Student: The target is a LytR/AlgR family response regulator from Tropicibacter naphthalenivorans.

Target sequence: MALSVEDHYVRITTTKGQELILMRLSDAVREVGDTPGAQVHRSHWVSYSQVTAARREGDRAILTLSDGQELPVSRANVAKIKEAGLLPR

Starting minibinder: EIRVYADPERNLWYIEVGGQLLRVRARFRGGRLVATARPVPTPNPPRITDVRIESIVLVDPANDIYRIHVRFRFRGRTVSVFLFAYRPPQ

This is the structural model for those sequences.
Amino acid sequence: MALSVEDHYVRITTTKGQELILMRLSDAVREVGDTPGAQVHRSHWVSYSQVTAARREGDRAILTLSDGQELPVSRANVAKIKEAGLLPR
Amino acid sequence: EIRVYADPERNLWYIEVGGQLLRVRARFRGGRLVATARPVPTPNPPRITDVRIESIVLVDPANDIYRIHVRFRFRGRTVSVFLFAYRPPQ
Repeated sequence: MALSVEDHYVRITTTKGQELILMRLSDAVREVGDTPGAQVHRSHWVSYSQVTAARREGDRAILTLSDGQELPVSRANVAKIKEAGLLPR
Repeated sequence: EIRVYADPERNLWYIEVGGQLLRVRARFRGGRLVATARPVPTPNPPRITDVRIESIVLVDPANDIYRIHVRFRFRGRTVSVFLFAYRPPQ
């Protein structure tokens, strides 16, 4: 599952597809609170199970999701991704 | 620039680098996850060399998620891409 802010909606991406829900991102993250994942950007939360690939780009990283979408991981969030096992130490 | 195209239901990936593709597949054989990575044939001379699967690590035991470290050389650089397989054997 991945959550992204788009206009007035939160886009929910799963392995089965996408949905748009009229909801704040903070409320959507609360609803998935027991799902392992992280907010990797101010506009993006991703469950770790949605990540199909990862790579480094300088101080930052790029995650590829199950739908082919690529999400940036800011420098401040790379440590979380390493601790989750998405990148090696 | 690098881009990854994934089909997670088939544990199949294409890594695009410099206009060339590297095909990666994973499946279970004898209870172990195995993976292969091979350049897709092209009429131009290949610039992807020394392709190997560096490691396969179970990174999320609760969800059976494995990290596959694909390593290769491209234009004098060593490149690493990490792929995630979560499909149980069928």

All structures and binding outcomes here are computed predictions, not laboratory measurements.

What happens with binder arginine 67 to leucine and phenylalanine 84 to methionine?

Tutor: The pair is predicted to weaken binding greatly. Arg67 originally hydrogen-bonds to the target's Gly85 backbone and rests on Pro88, while Phe84 covers target Val51 through Ala54 and Leu86. Leucine cannot make that side-chain bond, and methionine lacks the ring. The mutant has no reliable placement, and either swap could be responsible.

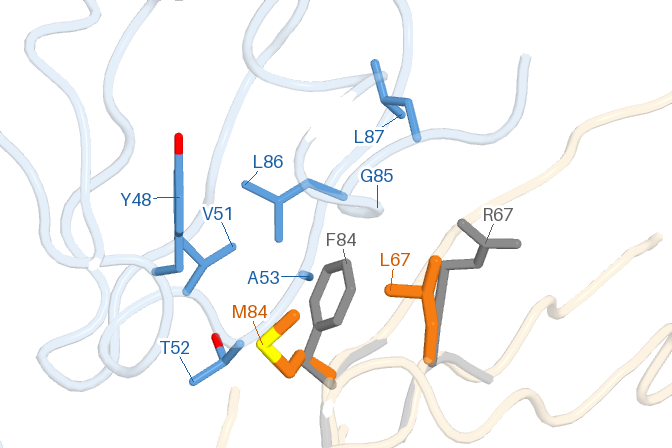
Arginine 67 to leucine and phenylalanine 84 to methionine on the earlier pose, with old side chains gray, new ones orange, and target residues, including Thr52 and Gly85, blue. Throughout, dashed lines are the polar contacts of just the one model drawn; the text counts only contacts that most of the models share.

Student: And valine 4 to leucine with valine 59 to tyrosine?

Tutor: Predicted binding weakens sharply. Val4 sits against target Ala53, and Val59 just grazes target Gly85. Larger side chains may crowd these spots, but the complex is too uncertain to tell.

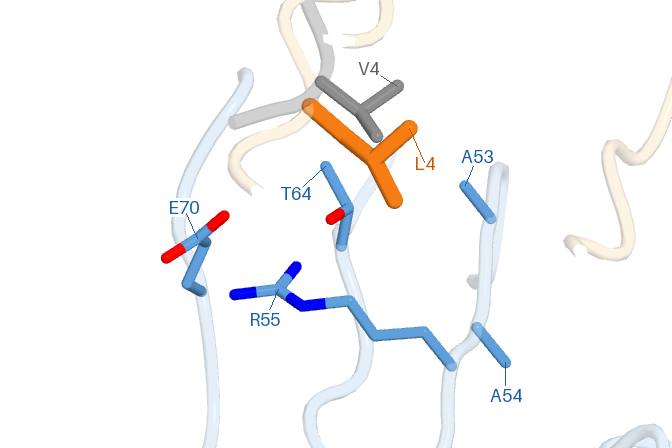
Valine 4 to leucine near target Ala53 and Thr64.

Student: What about alanine 6 to valine and arginine 67 to aspartate?

Tutor: This too is predicted to weaken binding severely, leaving no dependable pose. Valine may be too bulky where Ala6 meets target Thr52, and aspartate cannot replace arginine as a hydrogen-bond donor to the target's backbone.

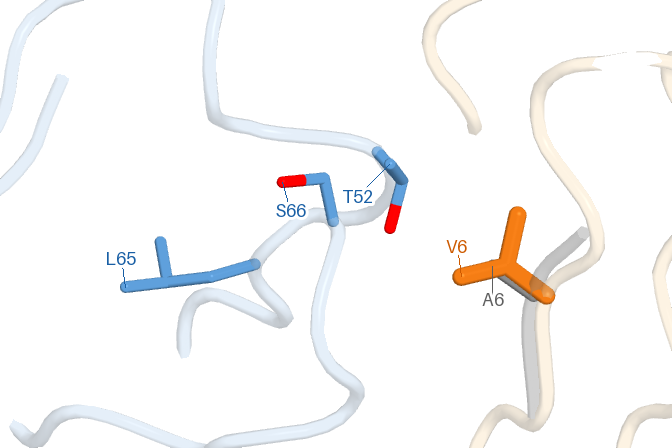
Alanine 6 to valine on the earlier pose, near target Thr52 and Ser66.

Student: How do glutamate 1 to methionine and phenylalanine 84 to tyrosine fare?

Tutor: They are expected to weaken binding greatly. Removing Glu1 should ease repulsion from target Glu57, yet no convincing complex forms. Perhaps tyrosine's hydroxyl fits poorly in the largely nonpolar patch that Phe84 covers.

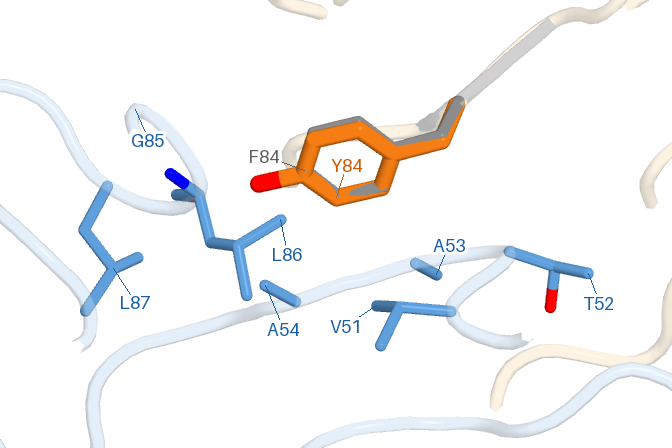
Phenylalanine 84 to tyrosine on the earlier pose, near target Val51 and Leu86.

Student: What do proline 8 to arginine and phenylalanine 82 to tryptophan do?

Tutor: Together they are predicted to strengthen binding. Arg8 trades proline's packing on target Thr52 and Ser66 for a hydrogen bond to the Ser49 backbone. Trp82 keeps the backbone pairing with target Ala54 and the packing on Ala54, Leu87 and Pro88, and its larger ring also reaches target Arg55 and Arg56. Either swap may help, and both carry forward.

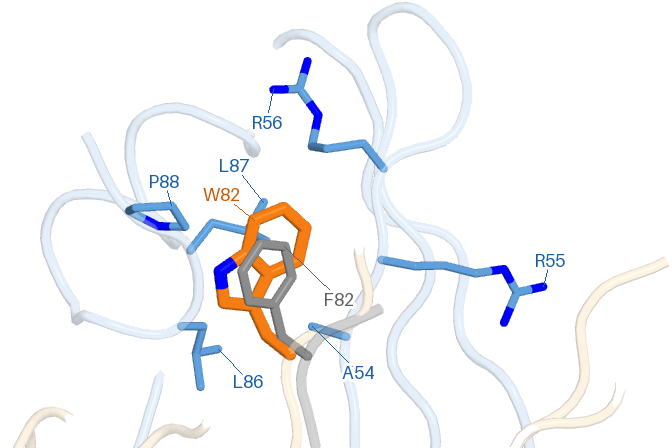
Phenylalanine 82 to tryptophan near target Arg55, Arg56 and Pro88.

Student: And leucine 21 to tyrosine with tyrosine 86 to arginine?

Tutor: Modelled binding strengthens, so both stay. Position 21 has no lasting target contact either way. Tyr86 bonds to the backbone of target Tyr48 and Val51 and leans on Ser49, whereas Arg86 bonds to the Ser49 backbone. Elsewhere, Val4 gains packing on target Thr64, and Arg8 a bond to target Ser66, so the benefit may be indirect.

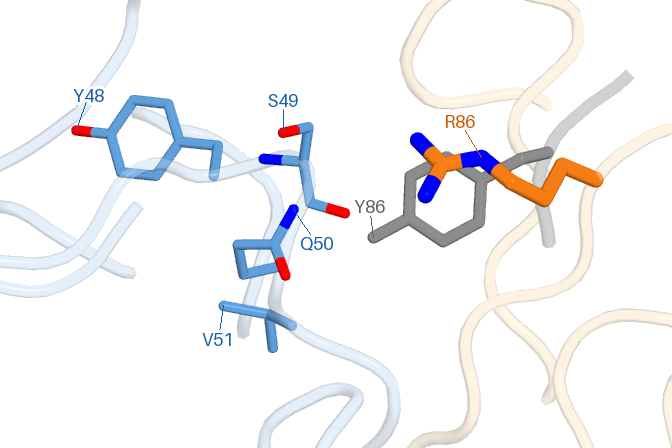
Tyrosine 86 to arginine near target Tyr48, Ser49 and Val51.

Student: What comes of arginine 3 to glutamate and arginine 8 to methionine?

Tutor: They are predicted to weaken binding relative to the best design so far. Arg3 forms a salt bridge with target Glu70 and bonds to the Gly68 backbone, while Glu3 only brushes Glu70, whose charge it shares. Met8 packs against target Thr52 and Ser66 but loses arginine's hydrogen bonds. These polar losses plausibly explain the decline.

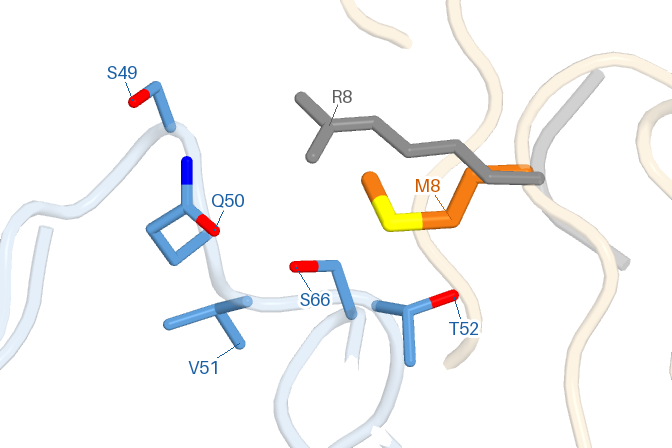
Arginine 8 to methionine near target Ser49, Thr52 and Ser66.

Student: How about arginine 3 to histidine and arginine 67 to isoleucine?

Tutor: Predicted binding becomes far weaker, with no trustworthy pose. Histidine is shorter and mostly neutral, a poor partner for target Glu70. Isoleucine cannot reproduce Arg67's hydrogen bonds, which now reach the backbone of both target Gly85 and Leu87.

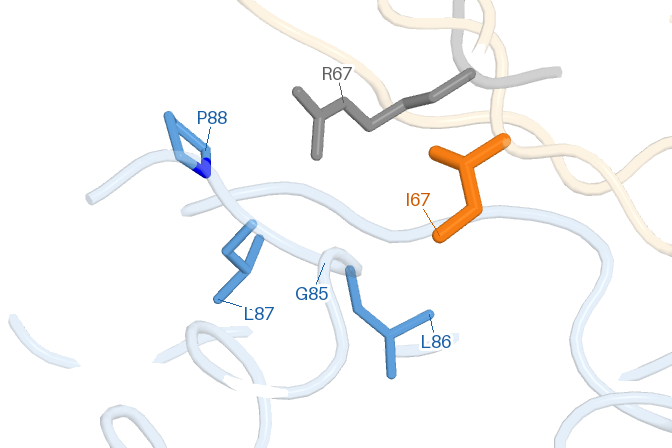
Arginine 67 to isoleucine near target Gly85, Leu87 and Pro88.

Student: And asparagine 63 to phenylalanine with isoleucine 65 to phenylalanine?

Tutor: This mutant is predicted to strengthen binding and becomes the best design so far. Neither old residue touches the target consistently. Now Phe63 lies against target Pro36, and Phe65 against target Tyr48 and Leu86, probably burying more nonpolar surface. Val59 also settles on target Gly85, Arg8 exchanges its bond to target Ser66 for the Val51 backbone, and Val4 leaves target Thr64.

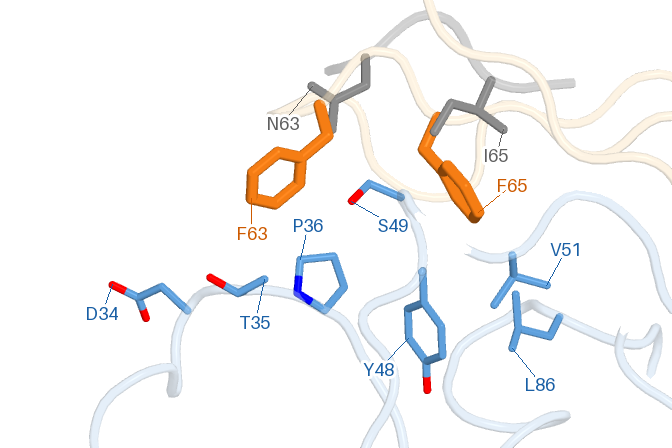
Asparagine 63 to phenylalanine and isoleucine 65 to phenylalanine near target Pro36, Tyr48 and Leu86.

Student: What about valine 81 to isoleucine and phenylalanine 84 to aspartate?

Tutor: Binding is predicted to weaken drastically, and the binder's placement becomes uncertain. Val81 hardly meets target Ala54, so the likelier cause is aspartate, which would put a charge where Phe84's ring covers nonpolar surface.

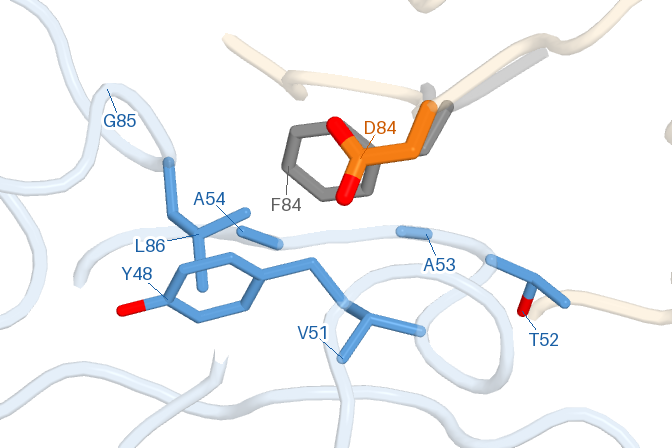
Phenylalanine 84 to aspartate on the earlier pose, near target Val51 and Leu86.

Student: And isoleucine 2 to methionine with phenylalanine 84 to methionine?

Tutor: Predicted binding is about unchanged, and neither swap is kept. Met2 preserves the backbone bond and packing with target Arg55. Met84 retains Phe84's contacts except target Ala54, though Arg8 and Trp82 shed some of theirs. This tolerance suggests that losing Arg67 is the problem when Met84 comes with Leu67, although the surrounding designs differ.

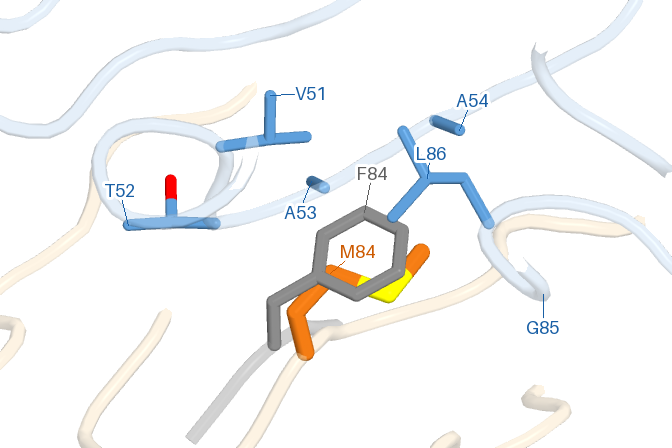
Phenylalanine 84 to methionine near target Val51, Thr52 and Leu86.

Student: What happens with tyrosine 21 to leucine and arginine 86 to tyrosine?

Tutor: Restoring these starting residues is predicted to strengthen binding, and both carry forward. Position 21 still lacks a stable contact. Arg86 by now only skims target Ser49, whereas Tyr86 packs against target Pro36, Tyr48 and Ser49, though binder Leu83 loses target Ala53. The opposite swaps help before Phe63 and Phe65 arrive, so those rings may change what suits this site.

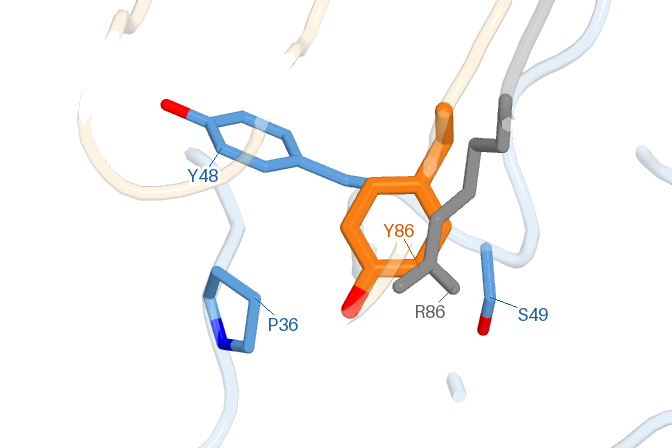
Arginine 86 to tyrosine near target Pro36, Tyr48 and Ser49.

Student: How do arginine 67 to glutamine and tryptophan 82 to threonine fare?

Tutor: They are expected to weaken binding greatly, and no credible pose remains. Both old residues pack against target Leu87 and Pro88. Glutamine lacks arginine's reach and charge, and threonine is far smaller than tryptophan, so that loop probably loses both supports.

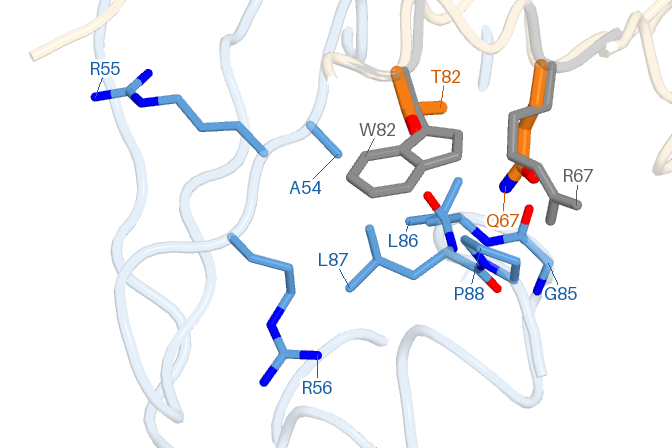
Arginine 67 to glutamine and tryptophan 82 to threonine on the earlier pose, near target Leu87 and Pro88.

Student: And arginine 67 to threonine with phenylalanine 84 to asparagine?

Tutor: Computed binding weakens steeply, leaving the new contacts unclear. Threonine is probably too short for Arg67's bonds to the target backbone, and asparagine too polar for Phe84's patch.

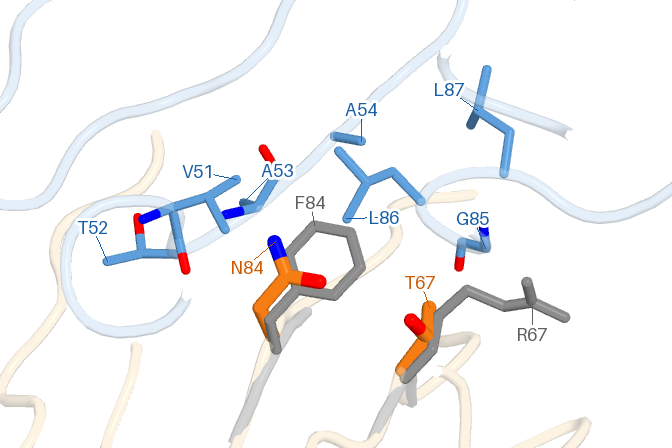
Arginine 67 to threonine and phenylalanine 84 to asparagine on the earlier pose, near target Thr52 and Gly85.

Student: What about alanine 6 to serine and arginine 8 to aspartate?

Tutor: Predicted binding holds roughly steady, so the best design so far stands. Ser6 still rests on target Thr52. Asp8 disengages, but binder Arg10 takes over the bonds to the backbone of target Tyr48, Ser49 and Val51, which may offset the loss.

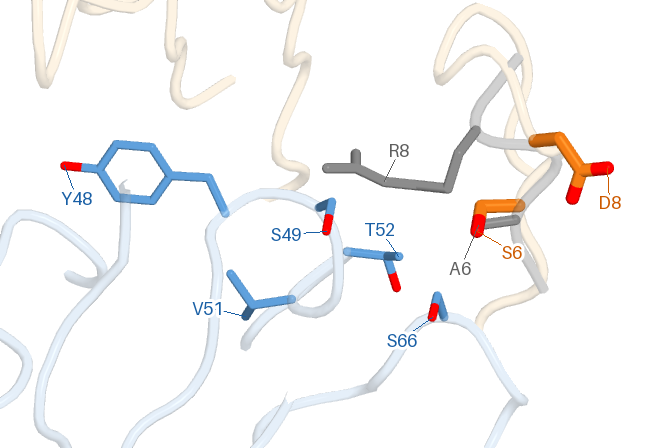
Alanine 6 to serine and arginine 8 to aspartate near target Ser49 and Thr52.

Student: And phenylalanine 65 to leucine with arginine 67 to histidine?

Tutor: The pair is predicted to weaken binding severely, with no reliable complex. Leucine offers less surface to target Tyr48, Val51 and Leu86, and histidine probably cannot bridge target Gly85 and Leu87 as arginine does.

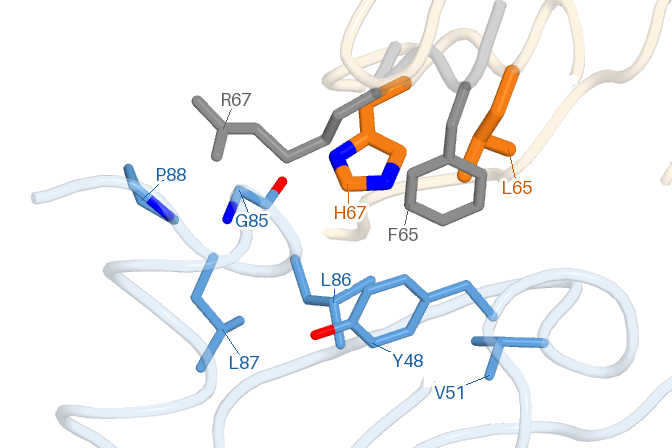
Phenylalanine 65 to leucine and arginine 67 to histidine near target Tyr48, Gly85 and Leu87.

Student: Which design is best overall?

Tutor: The one combining proline 8 to arginine, asparagine 63 to phenylalanine, isoleucine 65 to phenylalanine and phenylalanine 82 to tryptophan. It has a confidently modelled interface and far stronger predicted binding than the start.

Final sequence: EIRVYADRERNLWYIEVGGQLLRVRARFRGGRLVATARPVPTPNPPRITDVRIESIVLVDPAFDFYRIHVRFRFRGRTVSVWLFAYRPPQ

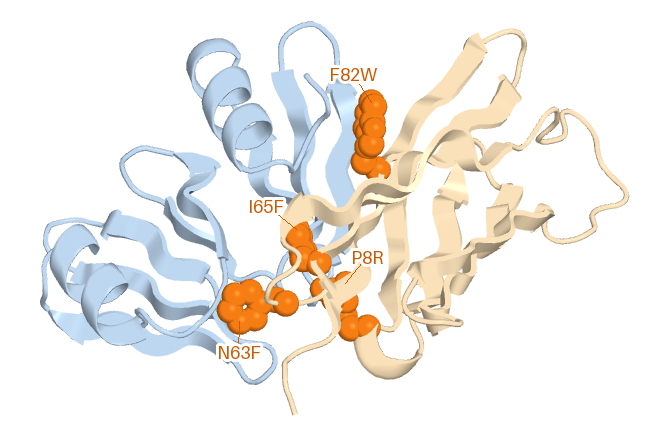
The final complex, with the target pale blue, the binder pale orange and side chains that differ from the start as orange spheres.

Student: What does this target want from a binder?

Tutor: The predictions favor a strand whose backbone pairs with target Ala54 and Thr52, carrying a large aromatic at 82 and phenylalanine at 84, where methionine is tolerated in one setting. They also favor rings at binder 63, 65 and 86 together, over target Pro36 and Tyr48.

Around that core they favor arginines: Arg3 for target Glu70, Arg8 or nearby Arg10 for the backbone around target Ser49, and Arg67 for the backbone of target Gly85 and Leu87. Binder positions 4 and 6 seem best kept small.

The swaps come in pairs, so individual roles are inferred. Still, the predictions argue against an acidic residue at 3, against tyrosine, aspartate or asparagine at 84, and most consistently against replacing Arg67.